Researcher: The target is the dinitrogenase iron-molybdenum cofactor biosynthesis domain-containing protein from a Micrarchaeota archaeon.

Target sequence: MIEEYSFGRIVISGKEYSNDVILIGGKVYPEWWRRKGHFLSREDLGPILKAQIRTLIIGKGYNSVMRIGEDVREYCREKGIELIELGSREAVEKVNELMWGKRHATKDDADSAKPAKGIAAGIHLTC

Starting nanobody, numbered sequentially: QVQLQESGGGLVQAGGSLRLSCAASGSISGFYQLDWDRQAPGKQRELVATIRFNGGTRYADSVKGRFTISRDNAKNTVYLQMNSLKPEDTAVYYCNAQVITRSRREEEYWGQGTQVTVSS

Modeller: All structures and binding outcomes here are computed predictions, not measurements.

Researcher: The first trial is Gln98Glu, in the nanobody's CDR3. What happens?

Modeller: The starting design has no reliable pose, so Gln98 has no contacts to describe. The mutation is predicted to strengthen binding, and this design becomes the incumbent. Glu98 hydrogen-bonds to the backbone of target Gly37 and His38, and to the His38 side chain. A carboxylate is a good hydrogen-bond acceptor, which probably helps it anchor this loop.

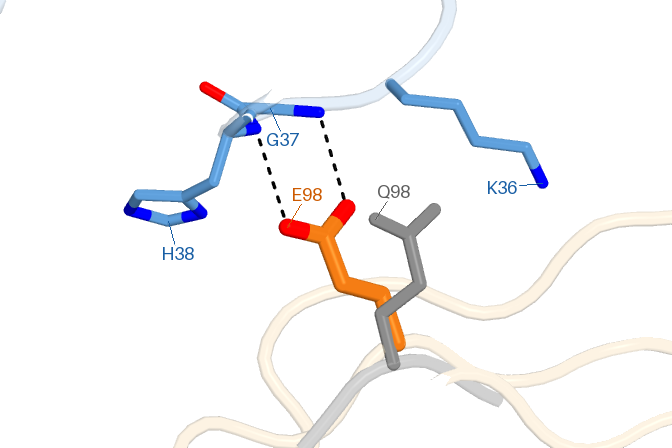
Gln98Glu beside target Lys36, Gly37 and His38, with the old side chain gray, the new one orange and target residues blue. Throughout, dashed lines are the polar contacts of just the one model drawn; the discussion ignores those that don't recur across predictions.

Researcher: What about Glu108Arg, also in CDR3?

Modeller: Glu108 forms a salt bridge with target Lys36. Reversing its charge is predicted to be tolerated, with no real gain, so the incumbent stays. Arg108 only grazes Lys36, suggesting that this salt bridge is dispensable.

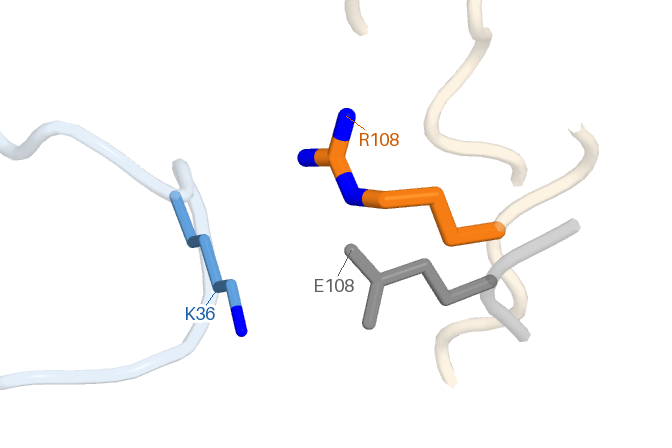
Glu108Arg with target Lys36.

Researcher: And Arg58Gln, in CDR2?

Modeller: Arg58 rests against target Trp33. The variant is predicted to bind much more weakly and is dropped. It has no dependable pose. Arginine's flat, charged tip suits an aromatic ring, and the shorter, neutral glutamine probably cannot replace it.

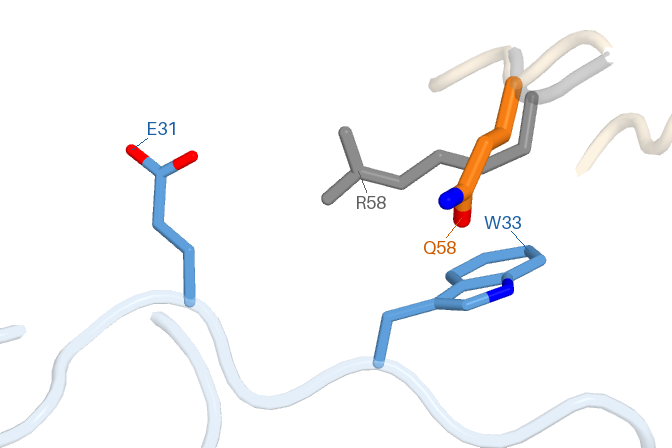
Arg58Gln with target Glu31 and Trp33.

Researcher: What does Tyr32Arg/Arg58Gly do?

Modeller: Tyr32, in CDR1, lies against target Gly37 and His38, while Arg58 contacts Trp33. Together the mutations are predicted to be severely damaging, and no convincing pose remains. Losing Arg58 could be enough to explain that, so I cannot judge Arg32 separately.

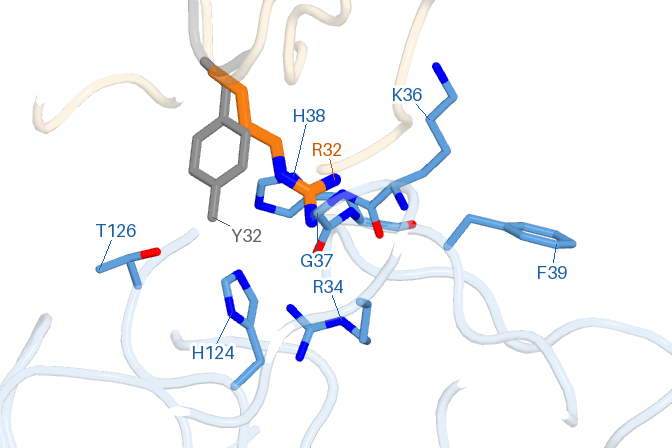
Tyr32Arg, laid onto the earlier design's pose, with target residues including Gly37, His38 and His124.

Researcher: Next is Ile100Arg/Arg104Gln, both in CDR3.

Modeller: Ile100 packs against target His38, Val65 and Cys127, and Arg104 against Asn63. The pair is predicted to leave binding about the same and is not kept. Arg100 merely brushes those three residues, and Gln104 finds no steady partner. Elsewhere, nanobody Glu98 loses a hydrogen bond to His38, and Glu106 loses its contacts with target His38 and Arg67. New packing may compensate: nanobody Tyr32 reaches target His124 and Cys127, and Glu98 reaches Lys36.

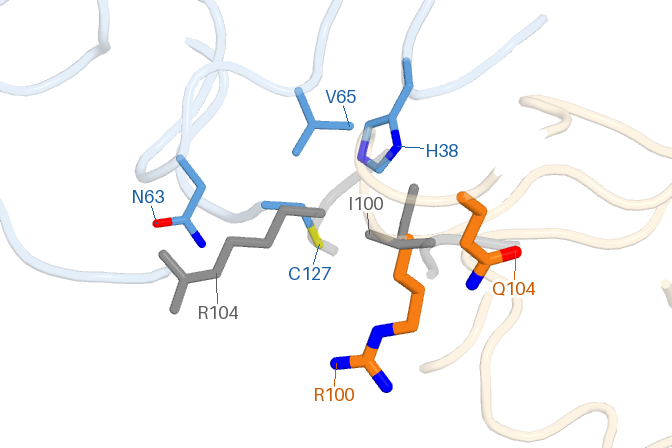
Ile100Arg/Arg104Gln with target His38, Asn63, Val65 and Cys127.

Researcher: How does Arg58Ser fare?

Modeller: This again replaces the arginine lying on target Trp33. It is predicted to weaken binding sharply, leaving no trustworthy pose. Glutamine and serine each fall short alone, so a small or neutral polar side chain seems a poor substitute beside that ring.

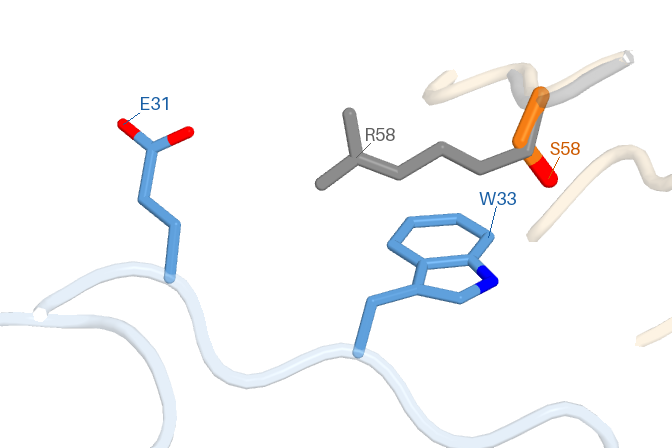
Arg58Ser, laid onto the earlier design's pose, with target Glu31 and Trp33.

Researcher: What about Arg52Ser/Arg104Trp?

Modeller: Arg52, in CDR2, packs against target Trp33 and hydrogen-bonds to the backbone of Arg34. Arg104 contacts target Asn63. The combination is predicted to be harmful, so the incumbent stands. The pose becomes uncertain. Serine is probably too short for Arg52's two jobs, though the bulky tryptophan could also contribute.

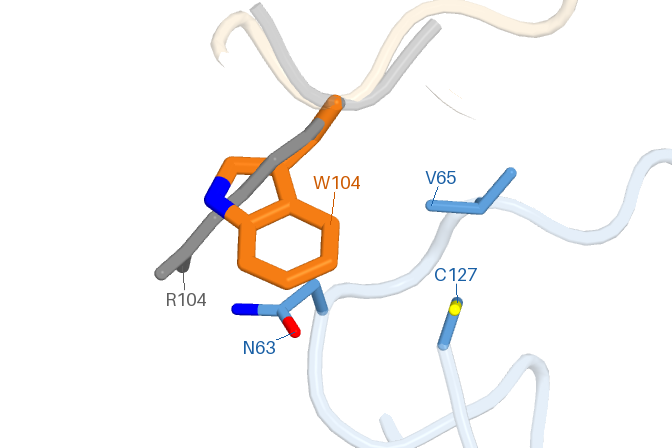
Arg104Trp with target Asn63, Val65 and Cys127.

Researcher: And Arg104Leu/Glu106Ala?

Modeller: Arg104 sits against target Asn63, while Glu106, also in CDR3, packs on His38 and forms a salt bridge with Arg67. This variant is predicted to bind far more tightly and becomes the incumbent. Leu104 and Ala106 keep the packing on Asn63 and His38, but the salt bridge is gone. The contacts alone don't explain the gain. Compact nonpolar side chains may be cheaper to bury here than flexible charged ones, but neither mutation can take sole credit.

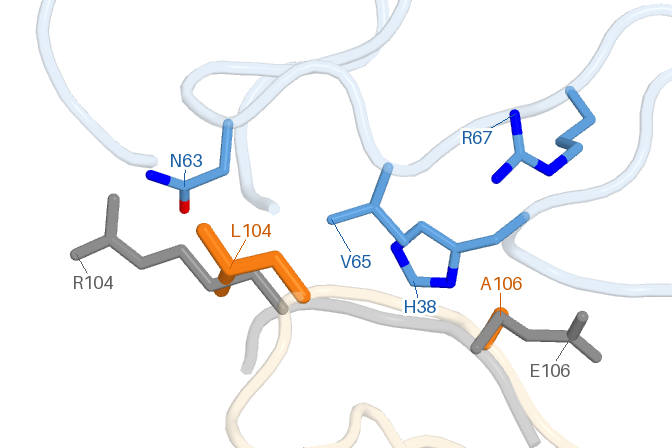
Arg104Leu/Glu106Ala with target His38, Asn63, Val65 and Arg67.

Researcher: What happens with Gly56Arg, in CDR2?

Modeller: Gly56 makes no lasting contact with the target. The mutation is predicted to be advantageous and is carried forward. Arg56 forms a salt bridge with target Glu31 and packs against Trp33. Its reach and charge probably let it serve an acid and an aromatic ring at once.

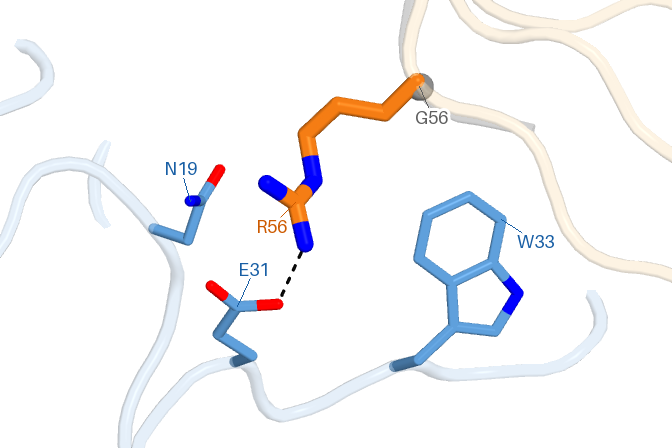
Gly56Arg with target Asn19, Glu31 and Trp33.

Researcher: Now Thr50Tyr/Arg105Ile.

Modeller: Thr50, in CDR2, touches target Trp33, and Arg105, in CDR3, sits near the like-charged target Arg67. The pair is predicted to weaken binding greatly and is set aside. Tyr50 still meets Trp33, and Ile105 skims target Val65. However, nanobody Arg52 and Arg56 lose their packing on Trp33, and nanobody Gln33 loses its hydrogen bond to the Gly37 backbone. The large tyrosine may crowd its neighbours out, although it is not tested alone.

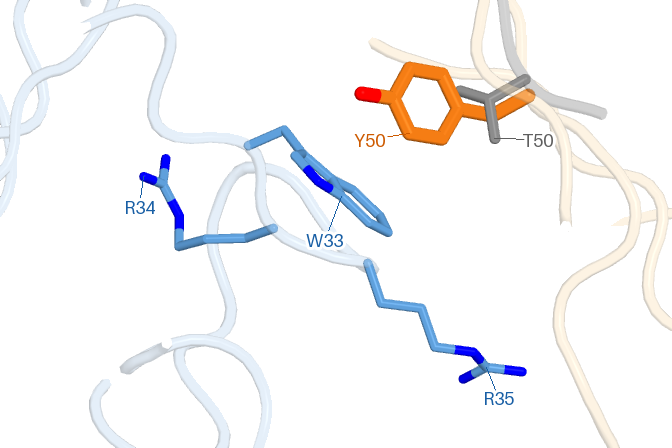
Thr50Tyr with target Trp33, Arg34 and Arg35.

Researcher: What does Arg105Thr do by itself?

Modeller: It replaces that same positive charge near target Arg67. The change is predicted to be harmless but no help, so Arg105 stays. Thr105 hardly reaches target Val65. Any repulsion seems minor, and this tolerance points toward Tyr50 as the likelier problem in the previous trial.

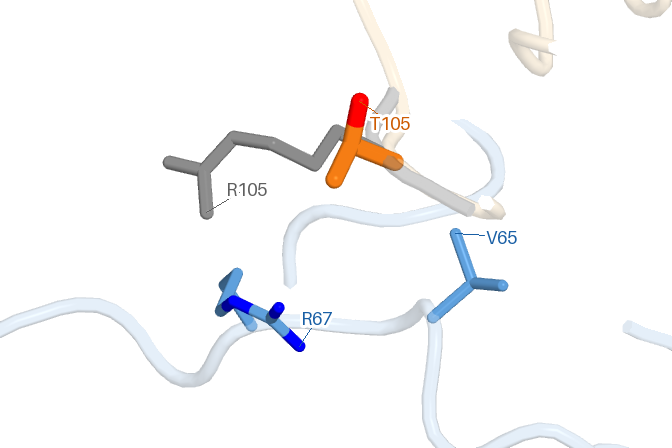
Arg105Thr with target Val65 and Arg67.

Researcher: And Tyr32Lys/Thr50Asn?

Modeller: Tyr32 covers target Gly37 and His38, and Thr50 contacts Trp33. Changing both is predicted to be very damaging, and the variant has no credible pose. Lysine lacks tyrosine's flat ring and asparagine lacks threonine's methyl group, so either could spoil the packing.

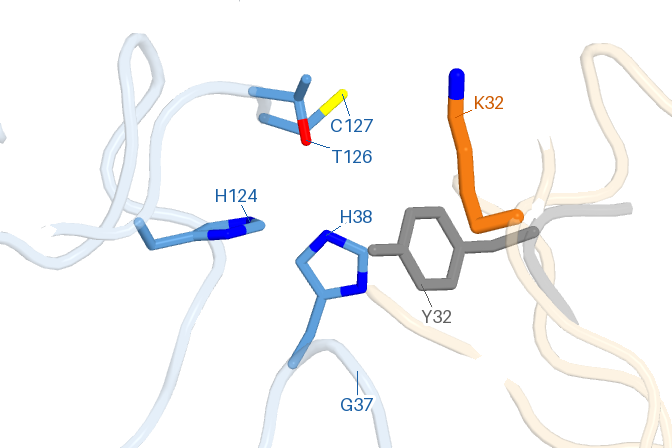
Tyr32Lys with target Gly37, His38, His124, Thr126 and Cys127.

Researcher: How about Asn54Asp/Glu108Asp?

Modeller: Asn54, in CDR2, lightly touches target Asn19, and Glu108 pairs with Lys36. These mutations are predicted to be helpful, giving a new incumbent. Asp54 still only grazes Asn19, and Asp108 keeps the salt bridge. With the contacts essentially unchanged, neither the cause nor the responsible mutation is clear.

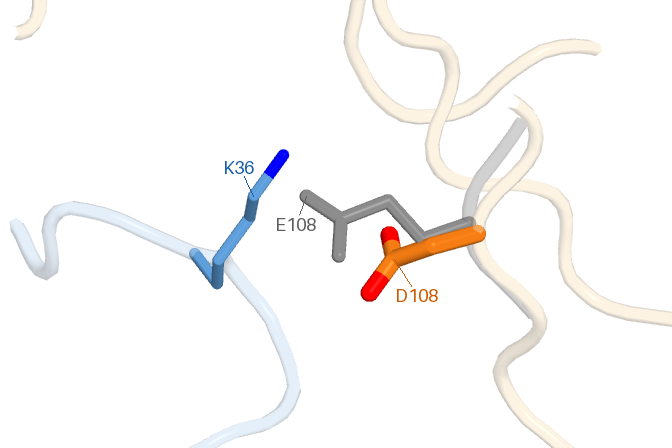
Glu108Asp with target Lys36.

Researcher: What about Arg56Lys?

Modeller: In the incumbent, Arg56 hydrogen-bonds to target Asn19, packs against Asn19 and Trp33, and forms a salt bridge with Glu31. With lysine, the nanobody is predicted to bind more weakly, so arginine stays. Lys56 preserves the hydrogen bond and salt bridge but loses the packing. Arginine's flat guanidinium group therefore seems to offer something beyond charge.

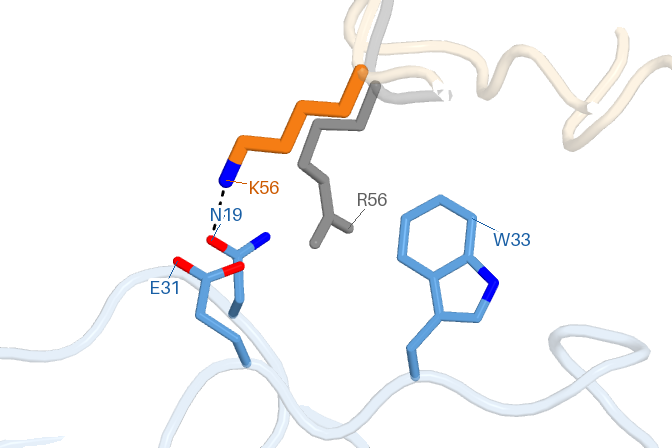
Arg56Lys with target Asn19, Glu31 and Trp33.

Researcher: And Thr50Ser/Glu98Gln?

Modeller: Thr50 packs on target Trp33. Glu98 lies against Gly37 and hydrogen-bonds to the Gly37 and His38 backbone and the His38 side chain. The pair is predicted to weaken binding and is not adopted. Ser50 scarcely reaches Trp33. Gln98 keeps the Gly37 hydrogen bond and packs on Lys36, but loses its bonds to His38. Both losses may matter, and the second agrees with the first trial's preference for glutamate.

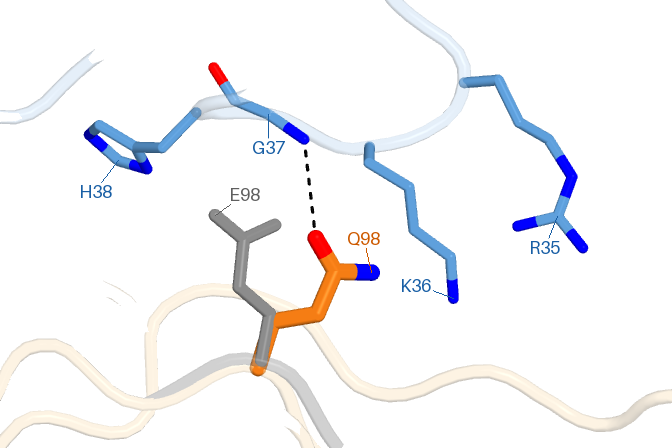
Glu98Gln with target Arg35, Lys36, Gly37 and His38.

Researcher: What does Gln33Asn do, in CDR1?

Modeller: Nanobody Gln33 hydrogen-bonds to the backbone of target Arg35 and Gly37. Shortening it is predicted to be highly harmful, and the incumbent remains. Asn33 makes only slight contact with Gly37 and loses both bonds. It has the same amide group, but one carbon less apparently puts the backbone out of reach.

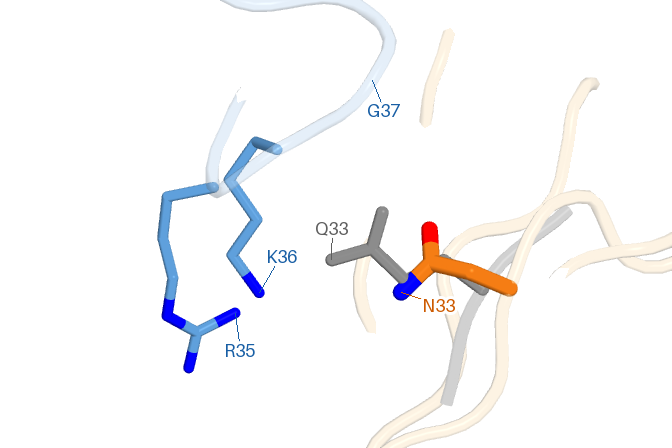
Gln33Asn with target Arg35, Lys36 and Gly37.

Researcher: Which design is best overall?

Modeller: The one carrying Asn54Asp/Gly56Arg/Gln98Glu/Arg104Leu/Glu106Ala/Glu108Asp. It is predicted to bind far more tightly than the start, with a confidently modelled interface.

Final sequence: QVQLQESGGGLVQAGGSLRLSCAASGSISGFYQLDWDRQAPGKQRELVATIRFDGRTRYADSVKGRFTISRDNAKNTVYLQMNSLKPEDTAVYYCNAEVITRSLRAEDYWGQGTQVTVSS

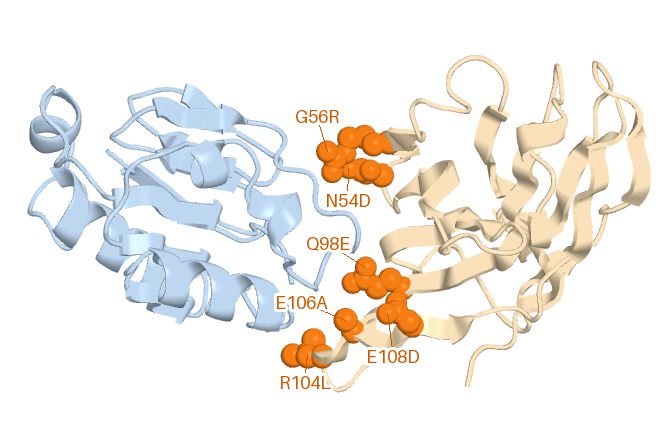
The final complex, with the target pale blue, the nanobody pale orange and side chains that differ from the start as orange spheres.

Researcher: So what does this target want from a binder?

Modeller: The predictions favor surrounding target Trp33 with nanobody Thr50, Arg52, Arg56 and Arg58. The evidence for arginine is clearest at 58 and at 56, where it also reaches target Glu31 and Asn19.

Along the target loop from Arg35 to His38, they favor side chains that reach the backbone: glutamine at nanobody position 33 and glutamate at 98. Nanobody Tyr32 and framework Leu47 add packing, while Asp35, Asn96 and Asp108 engage target Lys36. Of these, only position 108 is varied alone, and it tolerates a charge reversal.

Near target His38, Asn63 and Val65, the favored combination is nonpolar Leu104 and Ala106 beside Ile100, although positions 100 and 105 seem forgiving.

The predictions argue against shortening Gln33, giving up the arginines around Trp33, or reverting Glu98. Replacing Tyr32 or Thr50 also looks risky, though those positions are only changed alongside others.